The starting design is a 122-residue nanobody with no reliably predicted way of sitting on its target, a DUF317 domain-containing protein (possibly just one domain of it). All structures and binding effects described here come from computation, not from measurement.

Target sequence: MNWASWTTSGVYAGAGGVRTEEVGILAGDLTVHTTWSDGQASVAVQYSGSSDWFTLAGSPVPCPSEEESRAFHQSVVEAVRAGDGATVPVAGSPPEPPPPPAP

Starting nanobody: EVQLVESGGGLVQAGGSLRLFCAASGFTFSSYPMAWLRQAPGKRREWVAMILLIGLTGYADSVKDRFTISRDNAKNTVSLQMNSLKPEDTAIYFCAASPGGFSSSDLEFDHWGQGTQVTVSS

The two are predicted to dock like this:
């Protein structure tokens, strides 16, 4: 059985935070953890240094390969940084471009 | 300084049991996923078991239902209970940690122990 586990700490959620299944919106300094197995990617987030993990909304998603799971994890990290109530992006999608500057 | 020190290895007859321990220091143990790996003579290092911060565990198919990984965050230890041992389980067993990530096909770990020998006689 093939699997992967990717973790990035020090991910500061953008304004509006990220949406979790268990407790709603999290904001601040987060650690993002992606687990891939059986063609699916699952994403958990925690406040960095805490012992509590929460499921990022929209997880799990289809993810056909380990290589895609690595790229997917990076897209999740960027979505968390963008904030705005972020949920899990679809695996294999390119990261959304930065928003235009506010007026 | 990060240190991982394995213990509990030895010689055991087929069908027997061993419990391995990994003592960790020099990092925030409760924030790291942990793994056990093994390397048999003449073979590539292979993943045996993993344990995540949320208590999620995974095992290689060859050891599933025979091995159990656990962690004790208060004592900074990871253990591996090995039951129904087979000669094929003979290997050096390593404790490993990686804050960035790891996978069954790309076992890239930042920190390794020196390993403990397990020998299973038939």

Residues are numbered sequentially along each chain, not by an antibody scheme. Every change is in the binder, and each mutant is compared with its parent, the best design so far.

## Mutant 1: P33Y and S103V

Should I expect P33Y with S103V to boost binding?

No, expect a decline. CDR1 trades a proline for a large aromatic ring, and CDR3 trades a small hydroxyl for a branched hydrocarbon. Neither parent nor mutant can be placed reliably on the target, so contacts cannot explain the result.

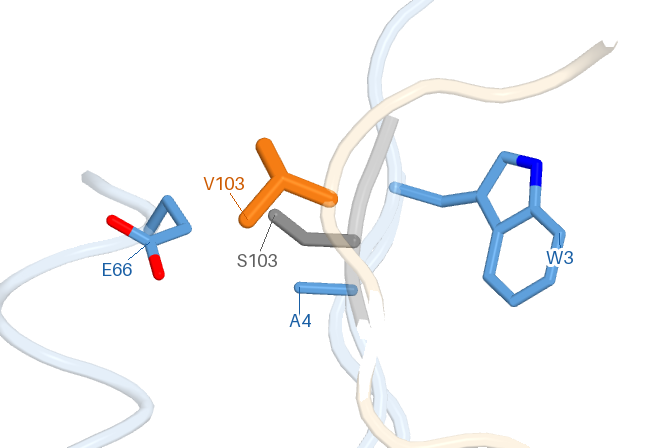
S103V is shown with the old side chain in gray, the new one in orange, and target W3, A4 and E66 in blue. Throughout, dashed lines are the polar contacts of just the one model drawn; the text counts only contacts that most of the models share.

## Mutant 2: P33L and S104Y

Is the P33L, S104Y mutant predicted to strengthen or weaken binding to the target?

It is predicted to weaken it. Leucine in CDR1 and tyrosine in CDR3 both add bulk and nonpolar surface, but the binder's placement stays uncertain, and so does the cause.

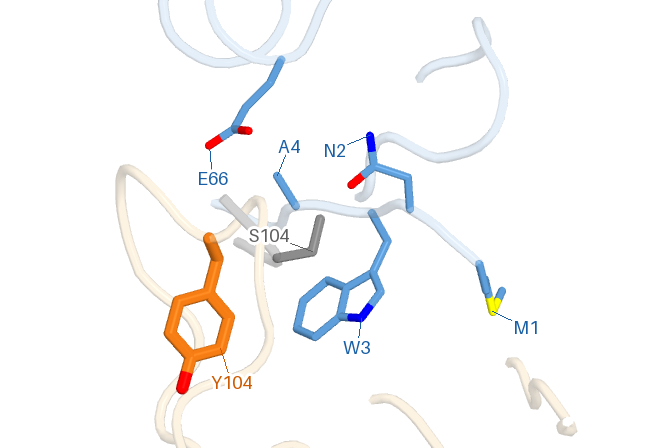
S104Y is shown with target M1, N2, W3, A4 and E66.

## Mutant 3: L53S and S104F

Does L53S with S104F look favourable or unfavourable for binding?

Unfavourable, by prediction. CDR2 loses a hydrophobic side chain while CDR3 gains one. With no dependable model of the complex, neither change can be singled out.

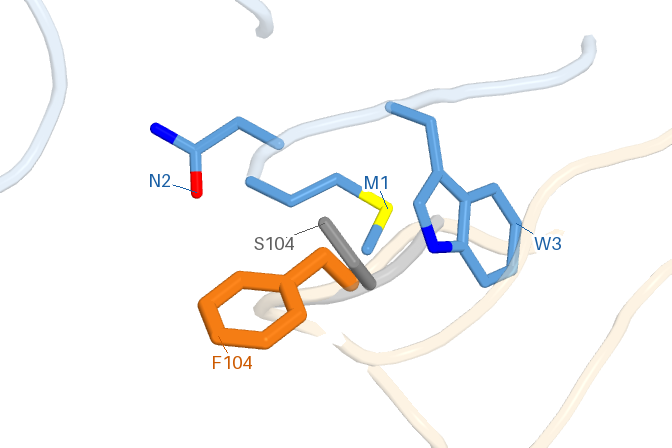
S104F is shown with target M1, N2 and W3.

## Mutant 4: F102H and S104I

Should I expect F102H with S104I to boost binding?

No, a decline is expected. Within CDR3, one ring becomes smaller and more polar, and a serine becomes hydrophobic. Again there are no trustworthy contacts to interpret.

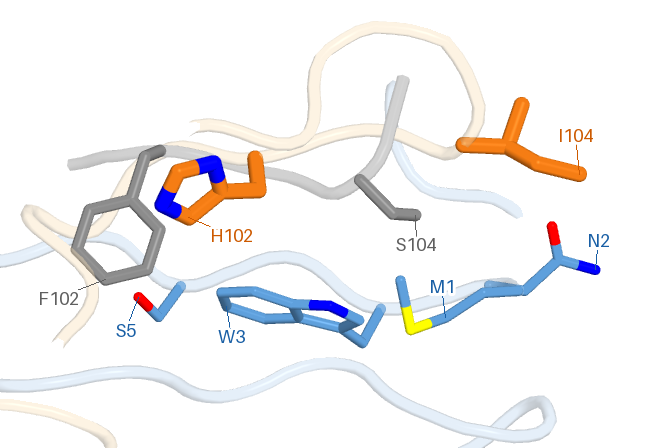
S104I and F102H are shown with target M1, N2, W3 and S5.

## Mutant 5: P33T and S103Y

Is P33T with S103Y predicted to strengthen or weaken binding?

It is predicted to weaken it. A small polar threonine in CDR1 and a bulky tyrosine in CDR3 leave the docking unresolved and the decline unexplained.

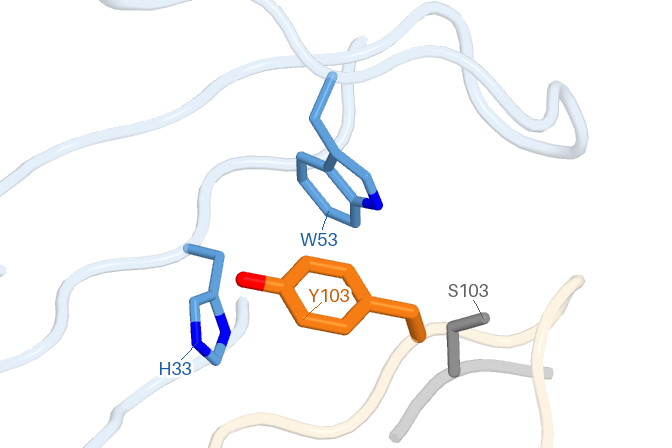
S103Y is shown with target H33 and W53, with the old binder laid onto the new pose.

## Mutant 6: P33D and F102I

State whether P33D with F102I is predicted to be favourable or unfavourable for binding.

The prediction is favourable, and the binder now settles into a defined position. In CDR1, D33 hydrogen-bonds to target S5. In CDR3, I102 rests against target W3 and forms a backbone-to-backbone hydrogen bond with target S5.

Aspartate offers a hydrogen-bond acceptor that proline's side chain lacks. Isoleucine, branched at its beta carbon, favours the extended backbone suited to pairing with a target strand. Either or both may account for the gain, and this mutant becomes the parent.

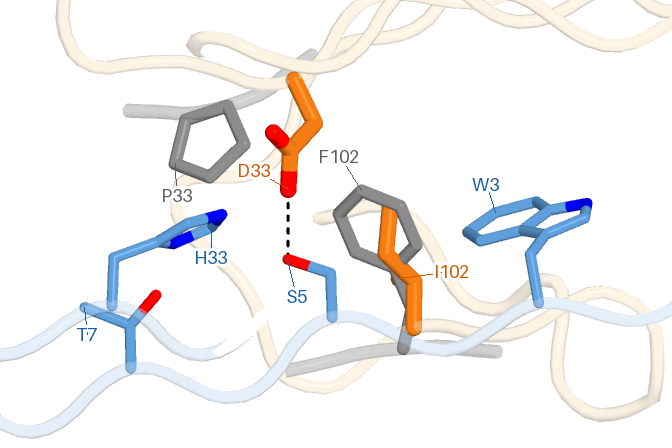
F102I and P33D are shown with target W3, S5, T7 and H33.

## Mutant 7: G100P and S103D

Should I expect G100P with S103D to boost binding?

No, expect a steep decline. In the parent's CDR3, G100 grazes target S5 and T7, while S103 lies against target A4 and hydrogen-bonds to target E66. The mutant has no reliable placement. Proline may distort the loop, and aspartate may repel the negatively charged target E66.

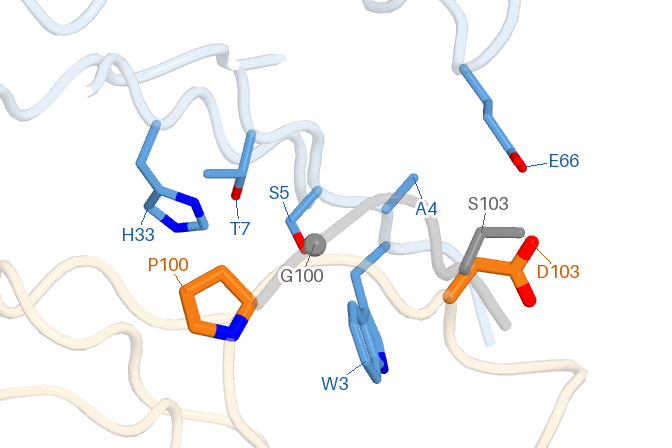
S103D and G100P are shown with target W3, A4, S5, T7, H33 and E66.

## Mutant 8: L56S and S104L

Is the L56S, S104L mutant predicted to strengthen or weaken binding?

It is predicted to weaken it greatly. The parent's L56, in CDR2, only brushes target T35 and S37. Its S104 sits against target W3 and hydrogen-bonds to that residue's backbone through both backbone and side chain. The mutant no longer docks convincingly, perhaps because leucine lacks the serine hydroxyl, though lost bulk at 56 may also matter.

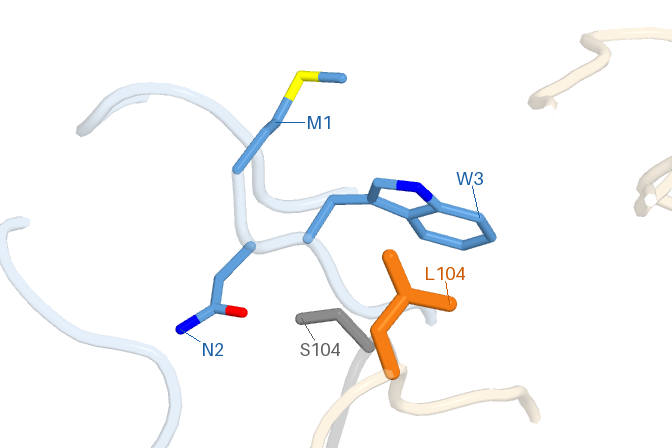
S104L is shown with target M1, N2 and W3.

## Mutant 9: S31L and I102Y

Does S31L with I102Y look favourable or unfavourable for binding?

Strongly unfavourable, as modelled. The parent's S31, in CDR1, lightly touches target Q46, S50 and W53, whereas I102 holds the target strand at W3 and S5. The mutant's position is uncertain. Tyrosine may fit poorly beside that strand, but S31L could contribute too.

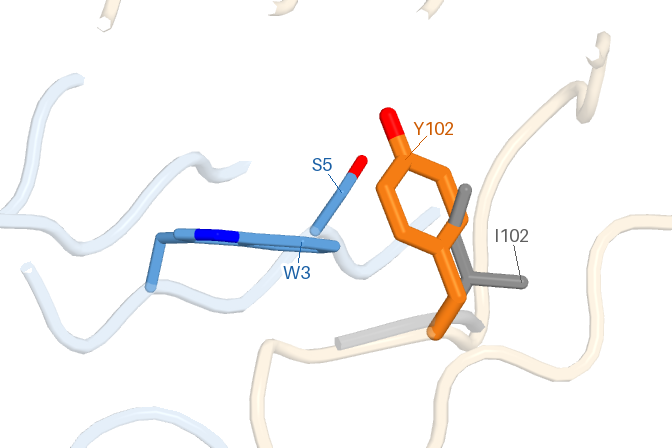
I102Y is shown with target W3 and S5.

## Mutant 10: M50V and L53V

Should I expect M50V with L53V to boost binding?

Yes, a boost is predicted. Both CDR2 positions keep their partners: V50 meets target W3, and V53 meets target H33 and W53. Elsewhere, binder S30 gains contact with target S51, and binder S104 gains a hydrogen bond to target N2. The compact valines may let the binder seat more closely against these rings. Both changes carry forward.

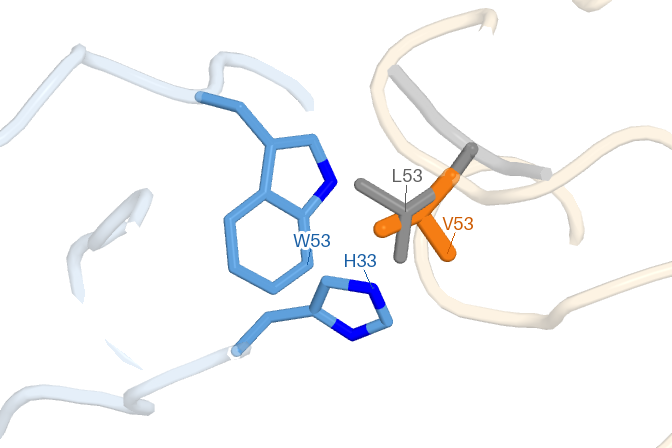
L53V is shown with target H33 and W53.

## Mutant 11: S30R and I102L

Is S30R with I102L predicted to strengthen or weaken binding?

It is predicted to weaken it sharply. In CDR1, R30 still touches target S51 but loses the backbone hydrogen bond that S30 makes to target W53. L102 keeps isoleucine's contacts, and binder L107 even gains one with target W3. The contacts hardly explain so large a drop; arginine's bulk or the loss of beta branching at 102 may be involved.

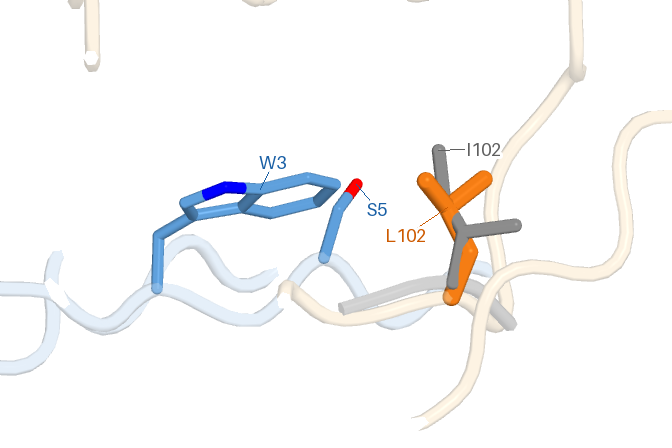
I102L is shown with target W3 and S5.

## Mutant 12: D33Y and G100H

State whether D33Y with G100H is predicted to be favourable or unfavourable for binding.

The prediction is very unfavourable. Rings replace both the aspartate that bonds to target S5 and the glycine that skims target S5 and T7, and the binder loses its defined position. There may be too little room for large side chains along this strand.

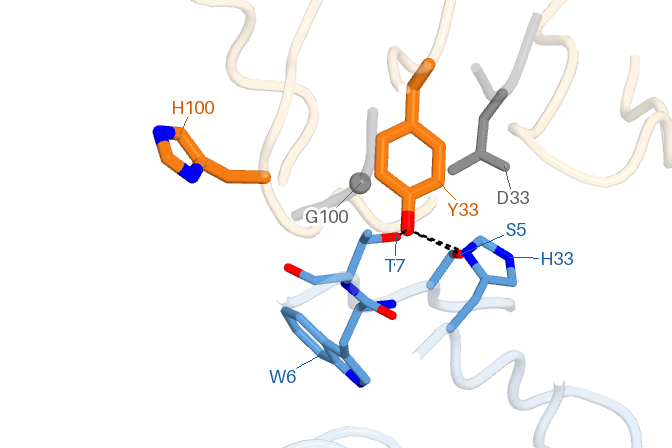
D33Y and G100H are shown with target S5, W6, T7 and H33.

## Mutant 13: V53L and I102F

Should I expect V53L with I102F to boost binding?

No, expect a decline. Both changes restore starting residues. L53 still meets target H33 and W53, while F102 keeps isoleucine's contacts and also presses on target S5. Binder I54 and L107 pick up target S42 and W3, respectively. The added contacts do not explain the loss, which suggests that side-chain shape matters more here.

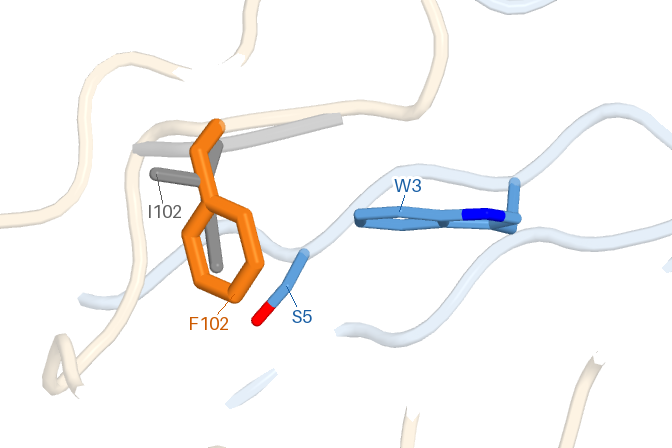
I102F is shown with target W3 and S5.

## Mutant 14: V53L and S103I

Is the V53L, S103I mutant predicted to strengthen or weaken binding?

It is predicted to weaken it. L53 retains valine's partners. I103 touches target W6 as well as A4 and E66, but cannot make serine's hydrogen bond to that glutamate. Binder S104 also loses its bond to target N2. A hydroxyl probably suits the charged partner better than a hydrocarbon does, although V53L may share the cost.

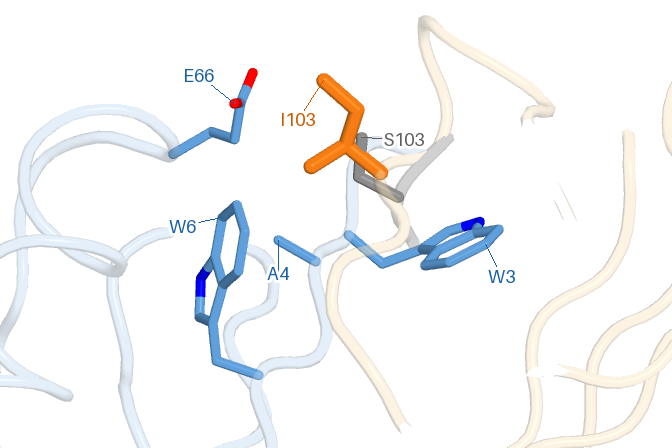
S103I is shown with target W3, A4, W6 and E66.

## Mutant 15: P99Y and I102V

Does P99Y with I102V look favourable or unfavourable for binding?

Neither; the prediction looks neutral. In CDR3, the backbone hydrogen bond from P99 to target T7 gives way to tyrosine packing against target T7 and S9. V102, beta-branched like isoleucine, preserves the contacts with target W3 and S5. Both changes may be tolerated, or their effects may cancel. The parent stays.

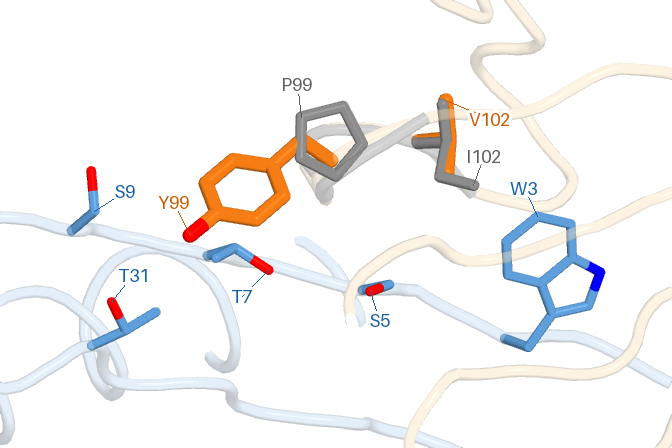
I102V and P99Y are shown with target W3, S5, T7, S9 and T31.

## Mutant 16: I54V and L56F

Should I expect I54V with L56F to boost binding?

Yes, a large boost is predicted. In CDR2, the parent's I54 touches target W53, while V54 also reaches target H33. L56 meets only target T35, while F56 spans target W3, T35 and S37. The broad ring plausibly covers this face of the strands better, though the two changes are not tested separately.

Binder L52 also gains contact with target H33. New hydrogen bonds join the binder's V53 backbone to target W53, and binder D61 to the target's M1 backbone. In exchange, binder S30 releases target S51 and W53, and binder S31 loses a hydrogen bond to target Q46. This mutant becomes the parent.

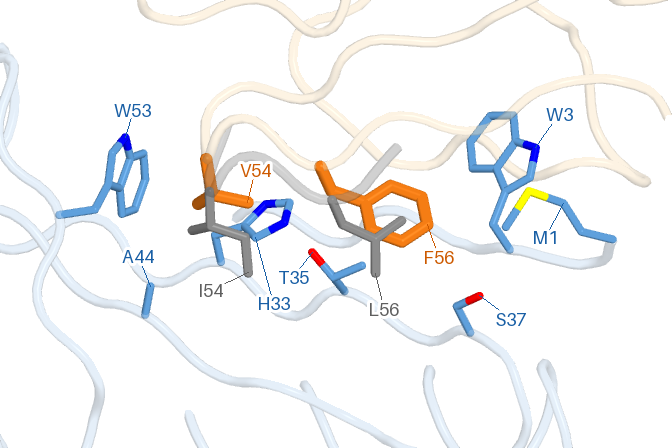
L56F and I54V are shown with target M1, W3, H33, T35, S37, A44 and W53.

## Mutant 17: L52I and S104N

Is L52I with S104N predicted to strengthen or weaken binding?

It is predicted to weaken it. In CDR2, L52 lies against target S5, H33 and T35, whereas I52 meets target W3 and S5. N104 keeps serine's interactions with target W3 and adds packing and a hydrogen bond to target N2. However, binder W47 loses target M1, and binder V53 loses its backbone bond to target W53. The losses around CDR2 may outweigh the additions.

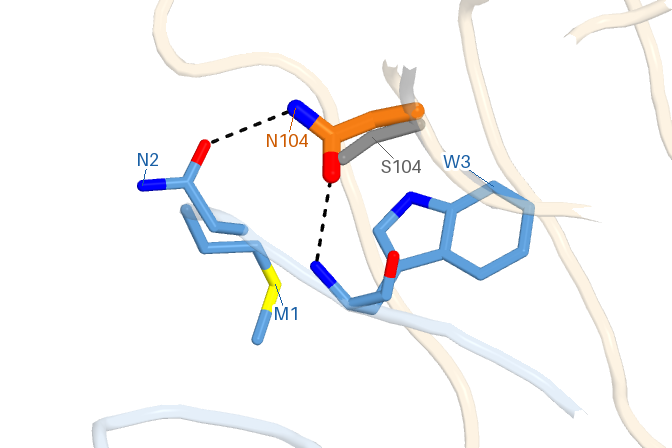
S104N is shown with target M1, N2 and W3.

## Mutant 18: I102K and S103Y

State whether I102K with S103Y is predicted to be favourable or unfavourable for binding.

The prediction is strongly unfavourable. K102 keeps the backbone bond to target S5 but no longer rests on target W3. Y103 touches target A4, W6 and E66, yet the hydrogen bonds to that glutamate from binder positions 103 and 105 both vanish. So do the contact of binder W47 with target M1 and the bond from binder V53 to target W53. Losing hydrophobic and polar anchors together probably explains the drop.

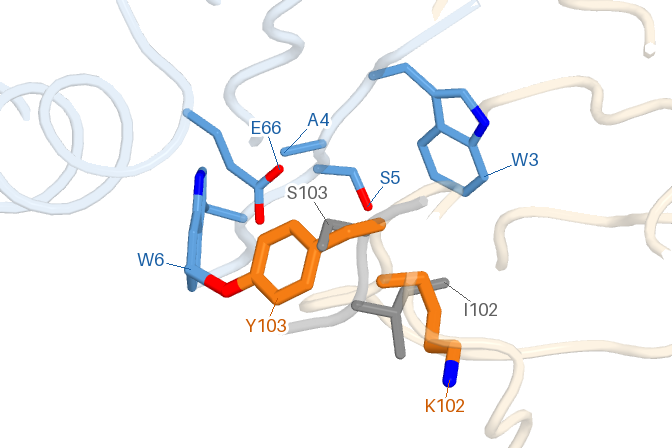
S103Y and I102K are shown with target W3, A4, S5, W6 and E66.

## The resulting design

The best design is mutant 16, which carries P33D, M50V, L53V, I54V, L56F and F102I. It is predicted to bind far better than the start, with a confidently modelled interface.

Final nanobody: EVQLVESGGGLVQAGGSLRLFCAASGFTFSSYDMAWLRQAPGKRREWVAVILVVGFTGYADSVKDRFTISRDNAKNTVSLQMNSLKPEDTAIYFCAASPGGISSSDLEFDHWGQGTQVTVSS

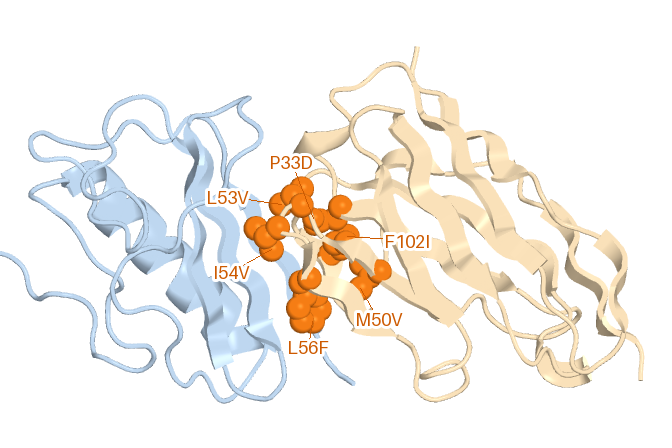
The whole final complex is shown with the target in pale blue, the binder in pale orange, and side chains that differ from the start as orange spheres.

## What this target wants

The predictions favour a CDR3 that pairs with the target's W3 to T7 strand through the backbones of binder G101, I102 and S104. Position 102 does best with a beta-branched hydrophobic residue: isoleucine, or perhaps valine. Small polar side chains complete the grip, with binder D33 bonding to target S5, S103 and S105 to target E66, and S104 to the target's W3 backbone.

They also favour a hydrophobic CDR2. Valines at 50, 53 and 54 meet the target's rings, L52 lies across target S5, H33 and T35, and aromatic F56 covers target W3, T35 and S37. Framework W47 and D61 hold the target's N terminus.

Because changes come in pairs, preferences at single positions remain inferences. With that caution, the predictions argue against replacing binder G100, S103 or S104, putting bulk at 33, shrinking 53 or 56 to serine, or placing a ring, leucine or lysine at 102. They favour keeping the hydrogen bonds around CDR3 over trading them for extra packing.